Researcher: The surface our binder covers is a patch of strands and neighbouring loops, mixing aromatic, aliphatic and acidic side chains. It belongs to a TIGR01451 family repeat protein from Kitasatospora, and the binder is a helical miniprotein of 64 residues.

The target, possibly one domain of the protein: MRRRLGPLSRAGTCAAICALATGTTLLGSGPALGEPAPAGHRAAAAAEVHSDLRVIEAEIDPVQPGGTTTLRAVISNDGPGETDAGFAVTVRLPEGATAVGPFFPDNCHPDTEADDLLCHFDTGLPVLRSASVEVPVRVEAGLHPGDQLEDGLVTVYDPDQPEITHSRPFAIDIV

The starting binder: MSFYENPNKRMTDEDYDELYRAVEEGRIPLDEAERILDIQIRKHSSKHASRIMQLRKLVREKRQ

The predicted pose of the binder on its target:
Amino acid sequence: MRRRLGPLSRAGTCAAICALATGTTLLGSGPALGEPAPAGHRAAAAAEVHSDLRVIEAEIDPVQPGGTTTLRAVISNDGPGETDAGFAVTVRLPEGATAVGPFFPDNCHPDTEADDLLCHFDTGLPVLRSASVEVPVRVEAGLHPGDQLEDGLVTVYDPDQPEITHSRPFAIDIV
Amino acid sequence: MSFYENPNKRMTDEDYDELYRAVEEGRIPLDEAERILDIQIRKHSSKHASRIMQLRKLVREKRQ
């Protein structure tokens, strides 16, 4: 429960303001769309929200033994916060599959000590927008139709809450 | 081995813990910490991705 801070509390002592206007409504009723709120009225509140990145899709078409197919994953930001900070996605491939280029984003690379691919997005993800990861893979030639390579996993690391991750499993069907 | 001397080498768990403390305590310039982390995330470790991202968050917080 360590609150880091950031968008959370320190700015939150900001009753500095516009106390009267402490985010609240003095704001009265009626969404005062034309009324300029005091300058700090929502910037301070927004500083305490954070992004919530999730893997909303991890799909891969079936493939013949020895063939190539592409994992397609989609990351979204459920909000309520936006972030401009870069974030990371890892892809663990099932045993029997090997990543082959080219990758999307360009900034993906295999981890030489694990069976994972690490991708990095240099910019953040606005609320309700998505980012894609595309990883072509080749599967072993000795597989048989009907086999399934299990235990694939896509994980996103939220830049505002990197200790809490979200993952989505996938498997590769051999046809 | 010190990540100051060879930042291109894969950092160990102990290296990340020390870098975290150095950032917390203000013993390393923030630009340098960020550069080290950028090297690690671009070259190495899916298994340390969470630690790298936690360190990047700490650096952002220290900047303001």
């Amino acid at each position: 429960m360590r609150r880091r801070l950031g968008p959370l509390s320190r700015a939150g002592t900001c009753a500095a303001i516009c106390a009267l206007a402490t985010g609240t409504t003095l704001l009265g009723s009626g969404p005062a769309l034309g009324e300029p709120a005091p300058a700090g009225h929502r910037a301070a509140a927004a500083a305490e929200v954070h992004s919530d990145l999730r893997v909303i899709e991890a799909e891969i078409d079936p493939v013949q033994p020895g063939g190539t197919t592409t994992l397609r994953a989609v990351i979204s930001n459920d909000g309520p916060g936006e972030t401009d900070a870069g974030f990371a996605v890892t892809v663990r491939l099932p045993e029997g599959a090997t990543a082959v280029g080219p990758f999307f984003p360009d900034n993906c690379h295999p981890d030489t000590e694990a069976d994972d691919l690490l991708c990095h997005f240099d910019t953040g993800l606005p609320v309700l927008r998505s980012a894609s990861v595309e990883v072509p893979v080749r599967v072993e030639a000795g597989l048989h139709p009907g086999d399934q390579l299990e235990d694939g996993l896509v994980t996103v690391y939220d830049p505002d809450q990197p200790e809490i991750t979200h993952s989505r499993p996938f498997a590769i069907d051999i046809v | 081995m010190s990540f100051y001397e060879n930042p291109n080498k894969r950092m160990t768990d102990e290296d990340y813990d020390e870098l975290y403390r150095a950032v917390e305590e203000g013993r390393i310039p923030l630009d340098e910490a960020e550069r080290i982390l950028d090297i690690q995330i671009r070259k190495h470790s899916s298994k340390h991705a969470s630690r790298i991202m936690q360190l990047r968050k700490l650096v952002r917080e220290k900047r303001q």

How does it sit?

Modeller: Binder helix 2 and the following loop lie along the target's H109, D116 and H120, while helix 3 covers F87, Y157 and the loop from P159 to P162. All structures and binding outcomes here are computed, not measured. Each round is compared with the reference, the best design so far.

Researcher: The first round makes M53->W and K57->L in helix 3. M53 nestles against the target's F87, A88, P159 and P162; K57 touches D160 and P162 and hydrogen-bonds to the D160 backbone. What happens?

Modeller: A large predicted loss, with no reliable placement of the binder. Tryptophan may be too bulky for methionine's niche, and leucine cannot supply lysine's hydrogen bond. Either could be responsible.

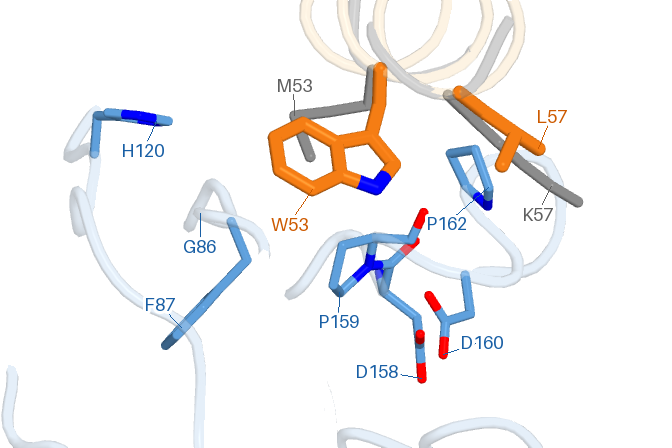
M53->W and K57->L overlaid on the earlier pose near target F87, D160 and P162, with old side chains gray, new ones orange and target residues blue. Here and below, any dashes link polar atoms that lie close in one sampled model; the text counts only contacts that most of the models share.

Researcher: Next come R42->E, H44->I and S45->P. R42 forms a salt bridge with target D122 and a backbone hydrogen bond to H109. H44 grazes D111, and S45 grazes D111 and L118.

Modeller: Predicted affinity decreases sharply, and the docking becomes uncertain. Glutamate could repel D122, while proline could distort the loop, but the three replacements cannot be separated.

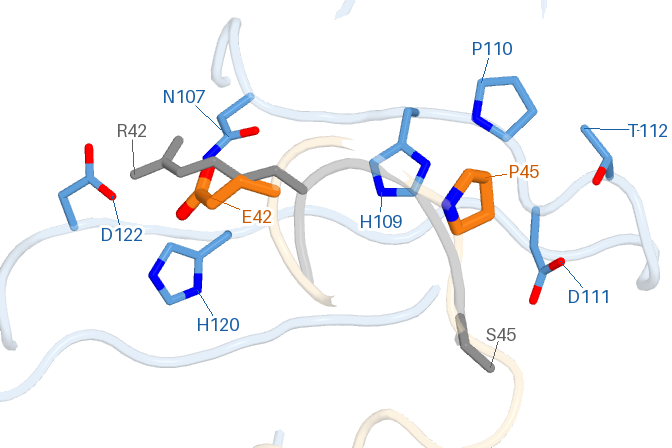
S45->P and R42->E overlaid on the earlier pose beside target H109, D111 and D122.

Researcher: What about R10->V, Y20->F and R56->M? R10, in a loop, forms salt bridges with target D111 and E113. Y20, in helix 1, has no lasting target contact, and R56 hydrogen-bonds to H120.

Modeller: This is predicted to bind better and becomes the reference. Neither V10 nor F20 holds a contact with the target, and M56 only brushes H120. The R10 salt bridges seem dispensable, but the contacts do not explain the gain.

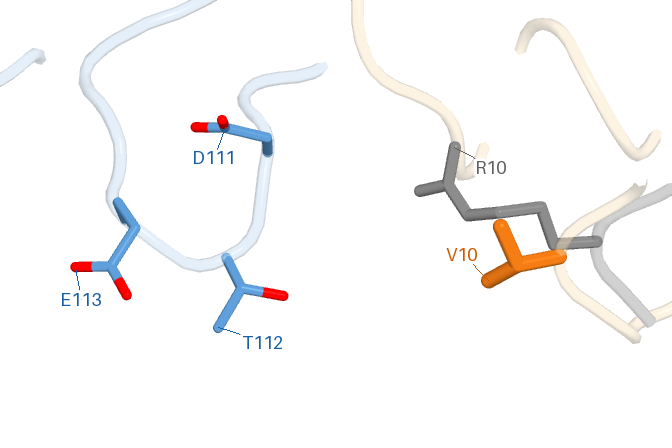
R10->V near target D111, T112 and E113.

Researcher: Now S46->Y alone. This loop serine rests against target T90 and hydrogen-bonds to D116.

Modeller: That is predicted to impair binding severely, leaving no dependable pose. Serine's hydroxyl sits close to the backbone, whereas tyrosine's lies beyond a large ring that probably cannot fit here.

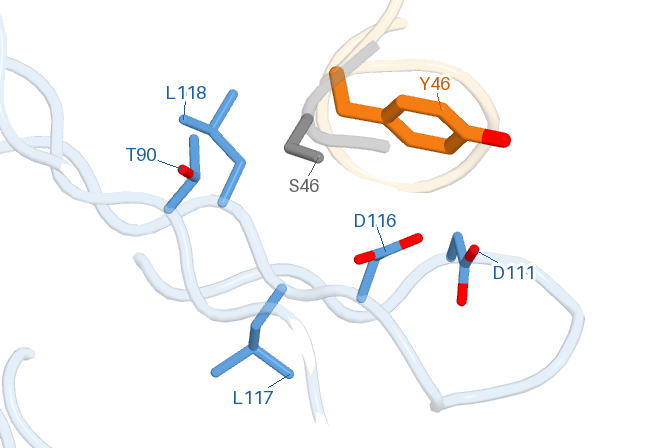
S46->Y beside target T90, D116 and L118.

Researcher: And I41->A, in helix 2, where isoleucine leans on target H120?

Modeller: A predicted loss. A41 only skims H109 and L118, although binder S45 picks up contact with D116. Alanine is probably too short to cover the H120 ring, so I41 stays.

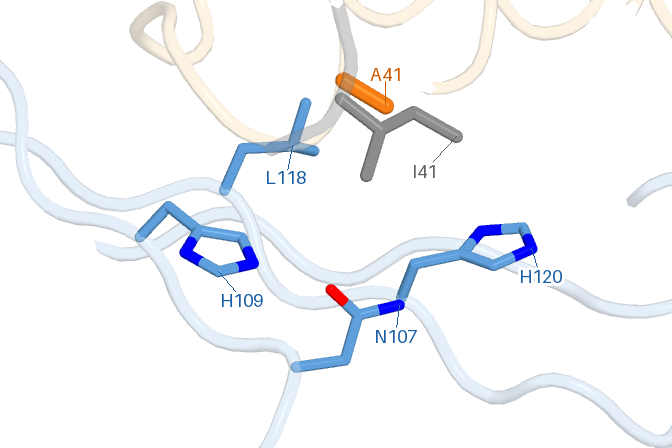
I41->A near target H109, L118 and H120.

Researcher: The next round pairs S50->I with M53->Y. S50 touches target Y157 and hydrogen-bonds to the P162 backbone, and M53 occupies its niche by F87.

Modeller: The pair is predicted to bind much worse, with no settled position. Isoleucine removes a hydroxyl and adds branching, while tyrosine puts a stiff ring in place of a flexible chain. Crowding at either site is plausible.

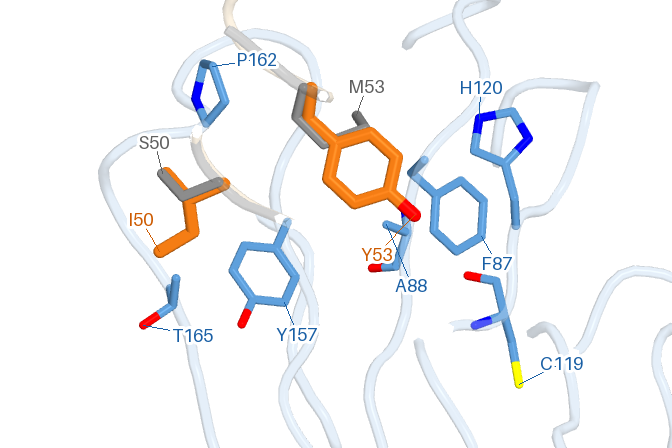
M53->Y and S50->I overlaid on the earlier pose near target F87, Y157 and P162.

Researcher: How do I41->T, Q54->G and K57->R fare? I41 contacts target H120, Q54 lies against P162, and K57 bonds to the D160 backbone.

Modeller: Predicted affinity decreases steeply, and no convincing complex forms. Threonine offers less hydrophobic surface, and glycine both removes a side chain and tends to loosen helices. Arginine keeps the charge, though its own effect is hidden among the others.

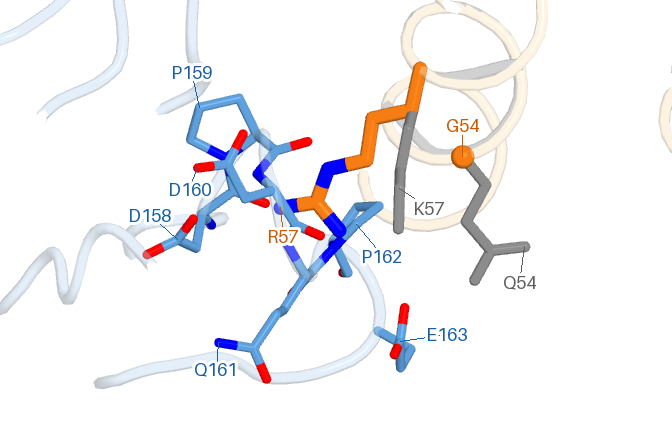
K57->R and Q54->G overlaid on the earlier pose along target D160, P162 and E163.

Researcher: Take R60->A. This arginine, near the end of helix 3, touches target A85 and hydrogen-bonds to the P159 backbone.

Modeller: By itself it brings a large predicted loss and an unresolved pose. Alanine has neither the reach nor the donor groups, which suggests that R60 anchors this end of the helix.

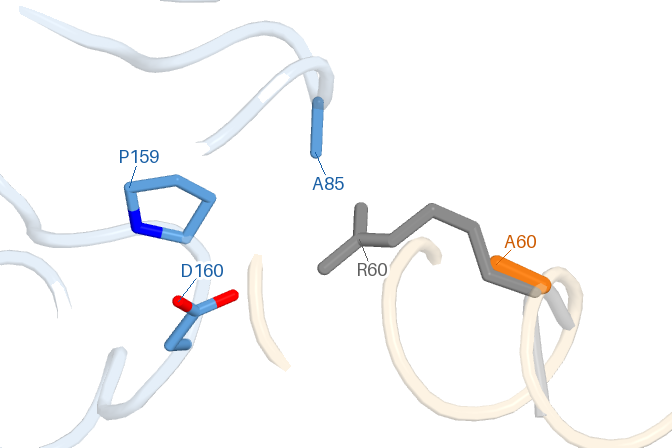
R60->A overlaid on the earlier pose beside target A85, P159 and D160.

Researcher: Then R42->K with H44->N. In the reference, R42 contacts target H109, including a backbone hydrogen bond, while H44 lightly touches H109 and L118.

Modeller: Together they are predicted to improve binding, and both carry forward. K42 still meets H109, without the hydrogen bond. N44 now bonds to the backbones of H109 and D116 and sits against H109, P110 and D111. Its compact amide can donate and accept hydrogen bonds, making it the likelier contributor, although it is not tested alone.

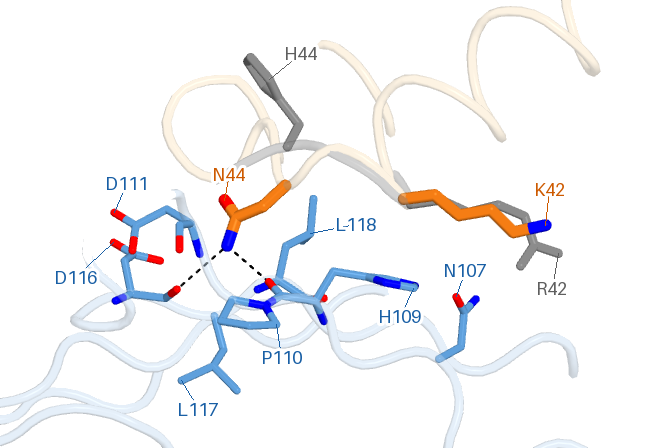
H44->N and R42->K among target H109, P110, D111 and D116.

Researcher: What of K42->R and M53->F? K42 rests on target H109, and M53 on F87, A88, P159 and P162.

Modeller: A heavy predicted loss, with the binder's position in doubt. Earlier references dock with R42, so suspicion falls on phenylalanine. Tryptophan, tyrosine and phenylalanine at 53 all accompany lost poses, suggesting that rings fit poorly, but each comes with another replacement.

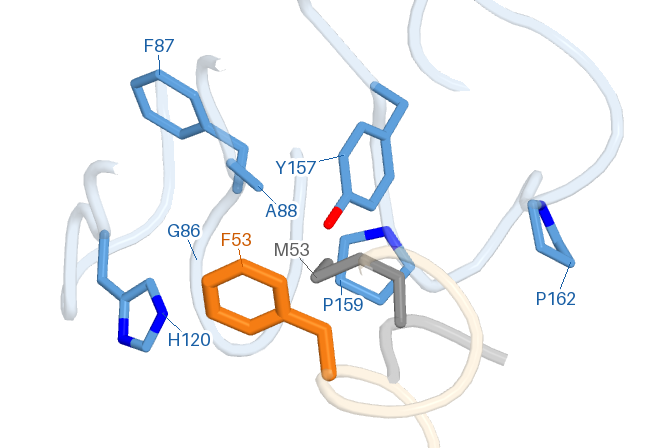
M53->F near target F87, A88, P159 and P162.

Researcher: Consider I41->P, N44->I and A49->R. I41 now covers target L118 and H120, N44 bonds to the H109 and D116 backbones, and A49 faces Y157.

Modeller: These are predicted to impair binding greatly, and no trustworthy pose emerges. Proline could disrupt helix 2, isoleucine lacks the bonding amide, and arginine may crowd Y157.

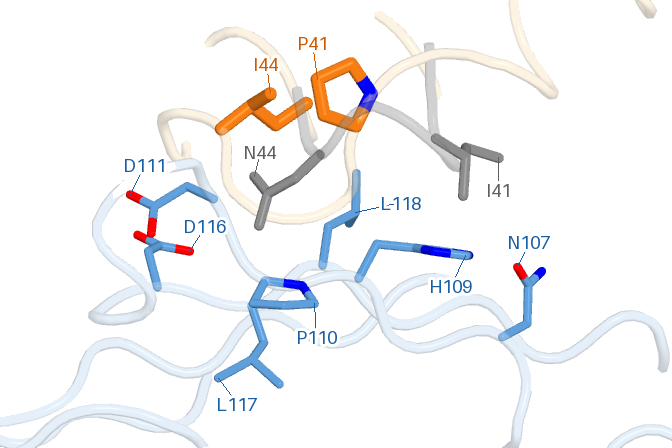
N44->I and I41->P overlaid on the earlier pose by target H109, D116 and L118.

Researcher: Now S45->N, at a loop position that just brushes target L118.

Modeller: Predicted affinity increases, making this the reference. N45 touches L118 just as lightly, but its neighbour N44 gains contact with that leucine. Asparagine may favor a loop shape that seats N44 better.

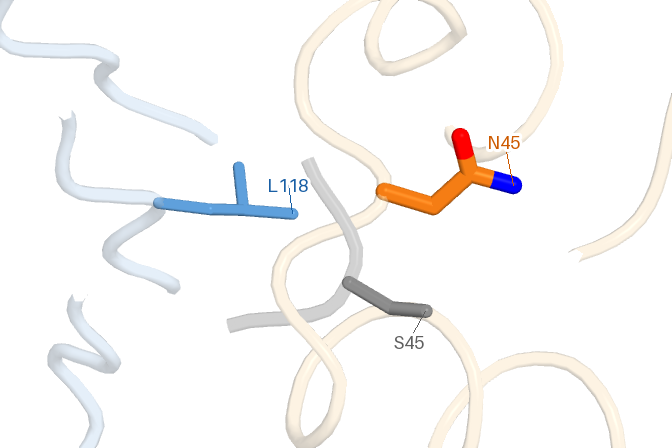
S45->N beside target L118.

Researcher: And Q54->L, where glutamine lies against target P162?

Modeller: It is predicted to bind far worse, without a credible docked arrangement. Leucine might seem a natural partner for proline, and the contacts do not explain the result. Perhaps this site, near acidic E163, prefers an unbranched polar chain.

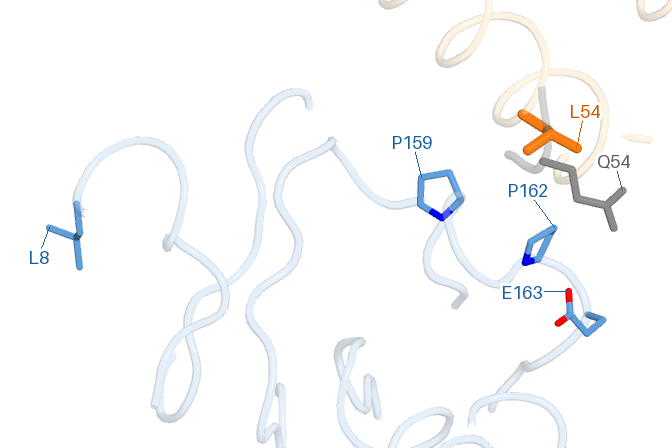
Q54->L near target P159, P162 and E163.

Researcher: Another round combines S46->F, Q54->V and R60->Y. The old residues bond to target D116, touch P162 and bond to the P159 backbone, respectively.

Modeller: The result is a large predicted loss, again with no secure pose. Each position is already sensitive to a single replacement. Phenylalanine probably crowds the loop as tyrosine would, valine lacks glutamine's polar tip, and tyrosine is a poor mimic of arginine.

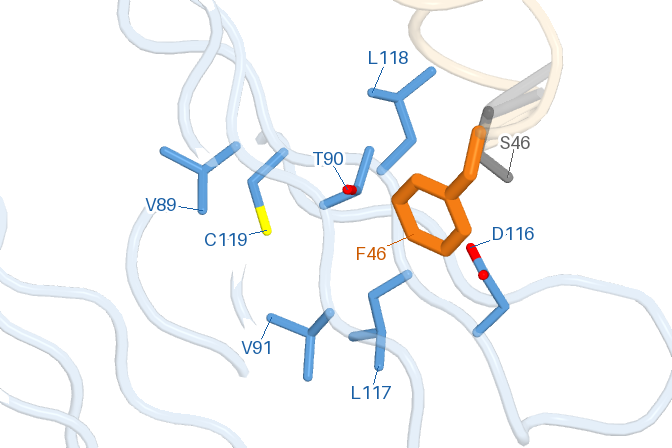
S46->F overlaid on the earlier pose near target T90, D116 and L118.

Researcher: What about N44->I with N45->F? N44 has its hydrogen bonds to the target backbone and contacts H109, P110, D111 and L118. N45 grazes L118.

Modeller: Predicted affinity decreases drastically, and the binder finds no clear seat. Hydrophobic side chains apparently do not compensate for the lost amides. Every variant with isoleucine at 44 loses its pose, though all carry other replacements.

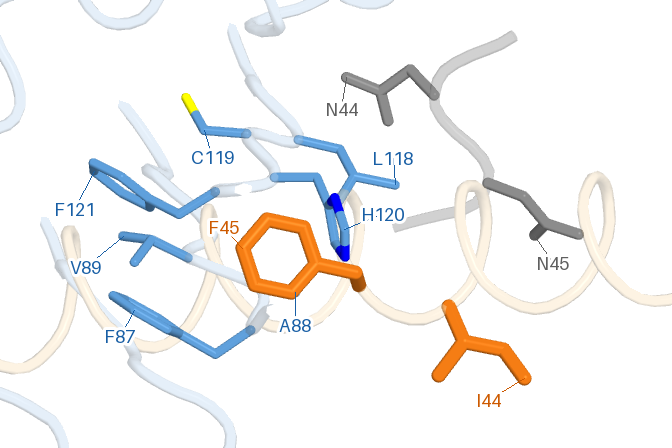
N44->I and N45->F overlaid on the earlier pose near target F87, L118 and H120.

Researcher: Next are N45->S, S50->A and K57->R. N45 brushes target L118, S50 touches Y157 and bonds to the P162 backbone, and K57 bonds to the D160 backbone while contacting D160 and P162.

Modeller: A predicted loss, though the binder stays docked. S45 still brushes L118. A50 keeps Y157 but loses the hydrogen bond, and R57 keeps its D160 interactions but leaves P162. Weaker engagement of P162 may matter, as may undoing the earlier gain at 45.

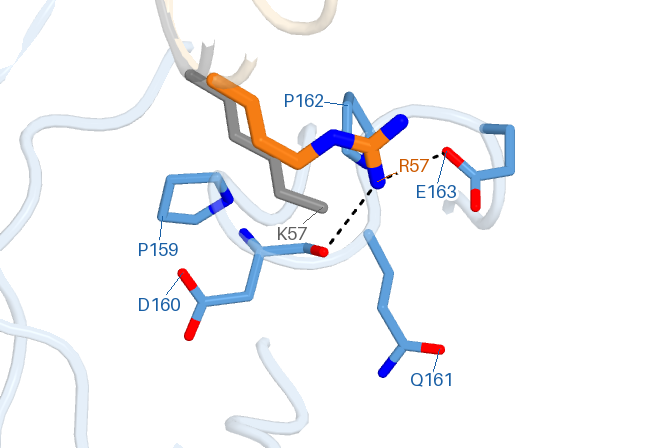
K57->R beside target D160, P162 and E163.

Researcher: Which design comes out best overall?

Modeller: The one carrying R10->V, Y20->F, R42->K, H44->N, S45->N and R56->M. It is predicted to bind far better than the start, with a confidently modelled interface in which M56 now rests against target H120.

Its sequence: MSFYENPNKVMTDEDYDELFRAVEEGRIPLDEAERILDIQIKKNNSKHASRIMQLMKLVREKRQ

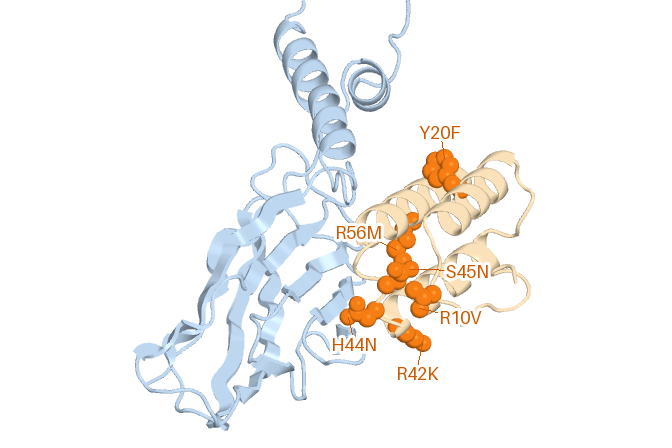
The final complex, with the target pale blue, the binder pale orange and side chains that differ from the start as orange spheres.

Researcher: So what does this target want from a binder?

Modeller: The predictions favor hydrophobic cover for its strands and precise hydrogen bonds to its exposed backbone. Binder I41 covers target L118 and H120, with M56 and K42 alongside. Flexible M53 fills the niche between F87, A88, P159 and P162, while small A49 and S50 face Y157.

The binder's loop does best with compact polar residues: N44 for the target's H109 and D116 backbones, N45 beside it, and S46 for D116. Along helix 3, S50, K57 and R60 bond to the backbones of target P162, D160 and P159, and Q54 rests on P162.

Single replacements argue against alanine at binder positions 41 and 60, tyrosine at 46 and leucine at 54. Combined replacements argue, less firmly, against aromatic rings at 53, isoleucine at 44 and proline at 41 or 45.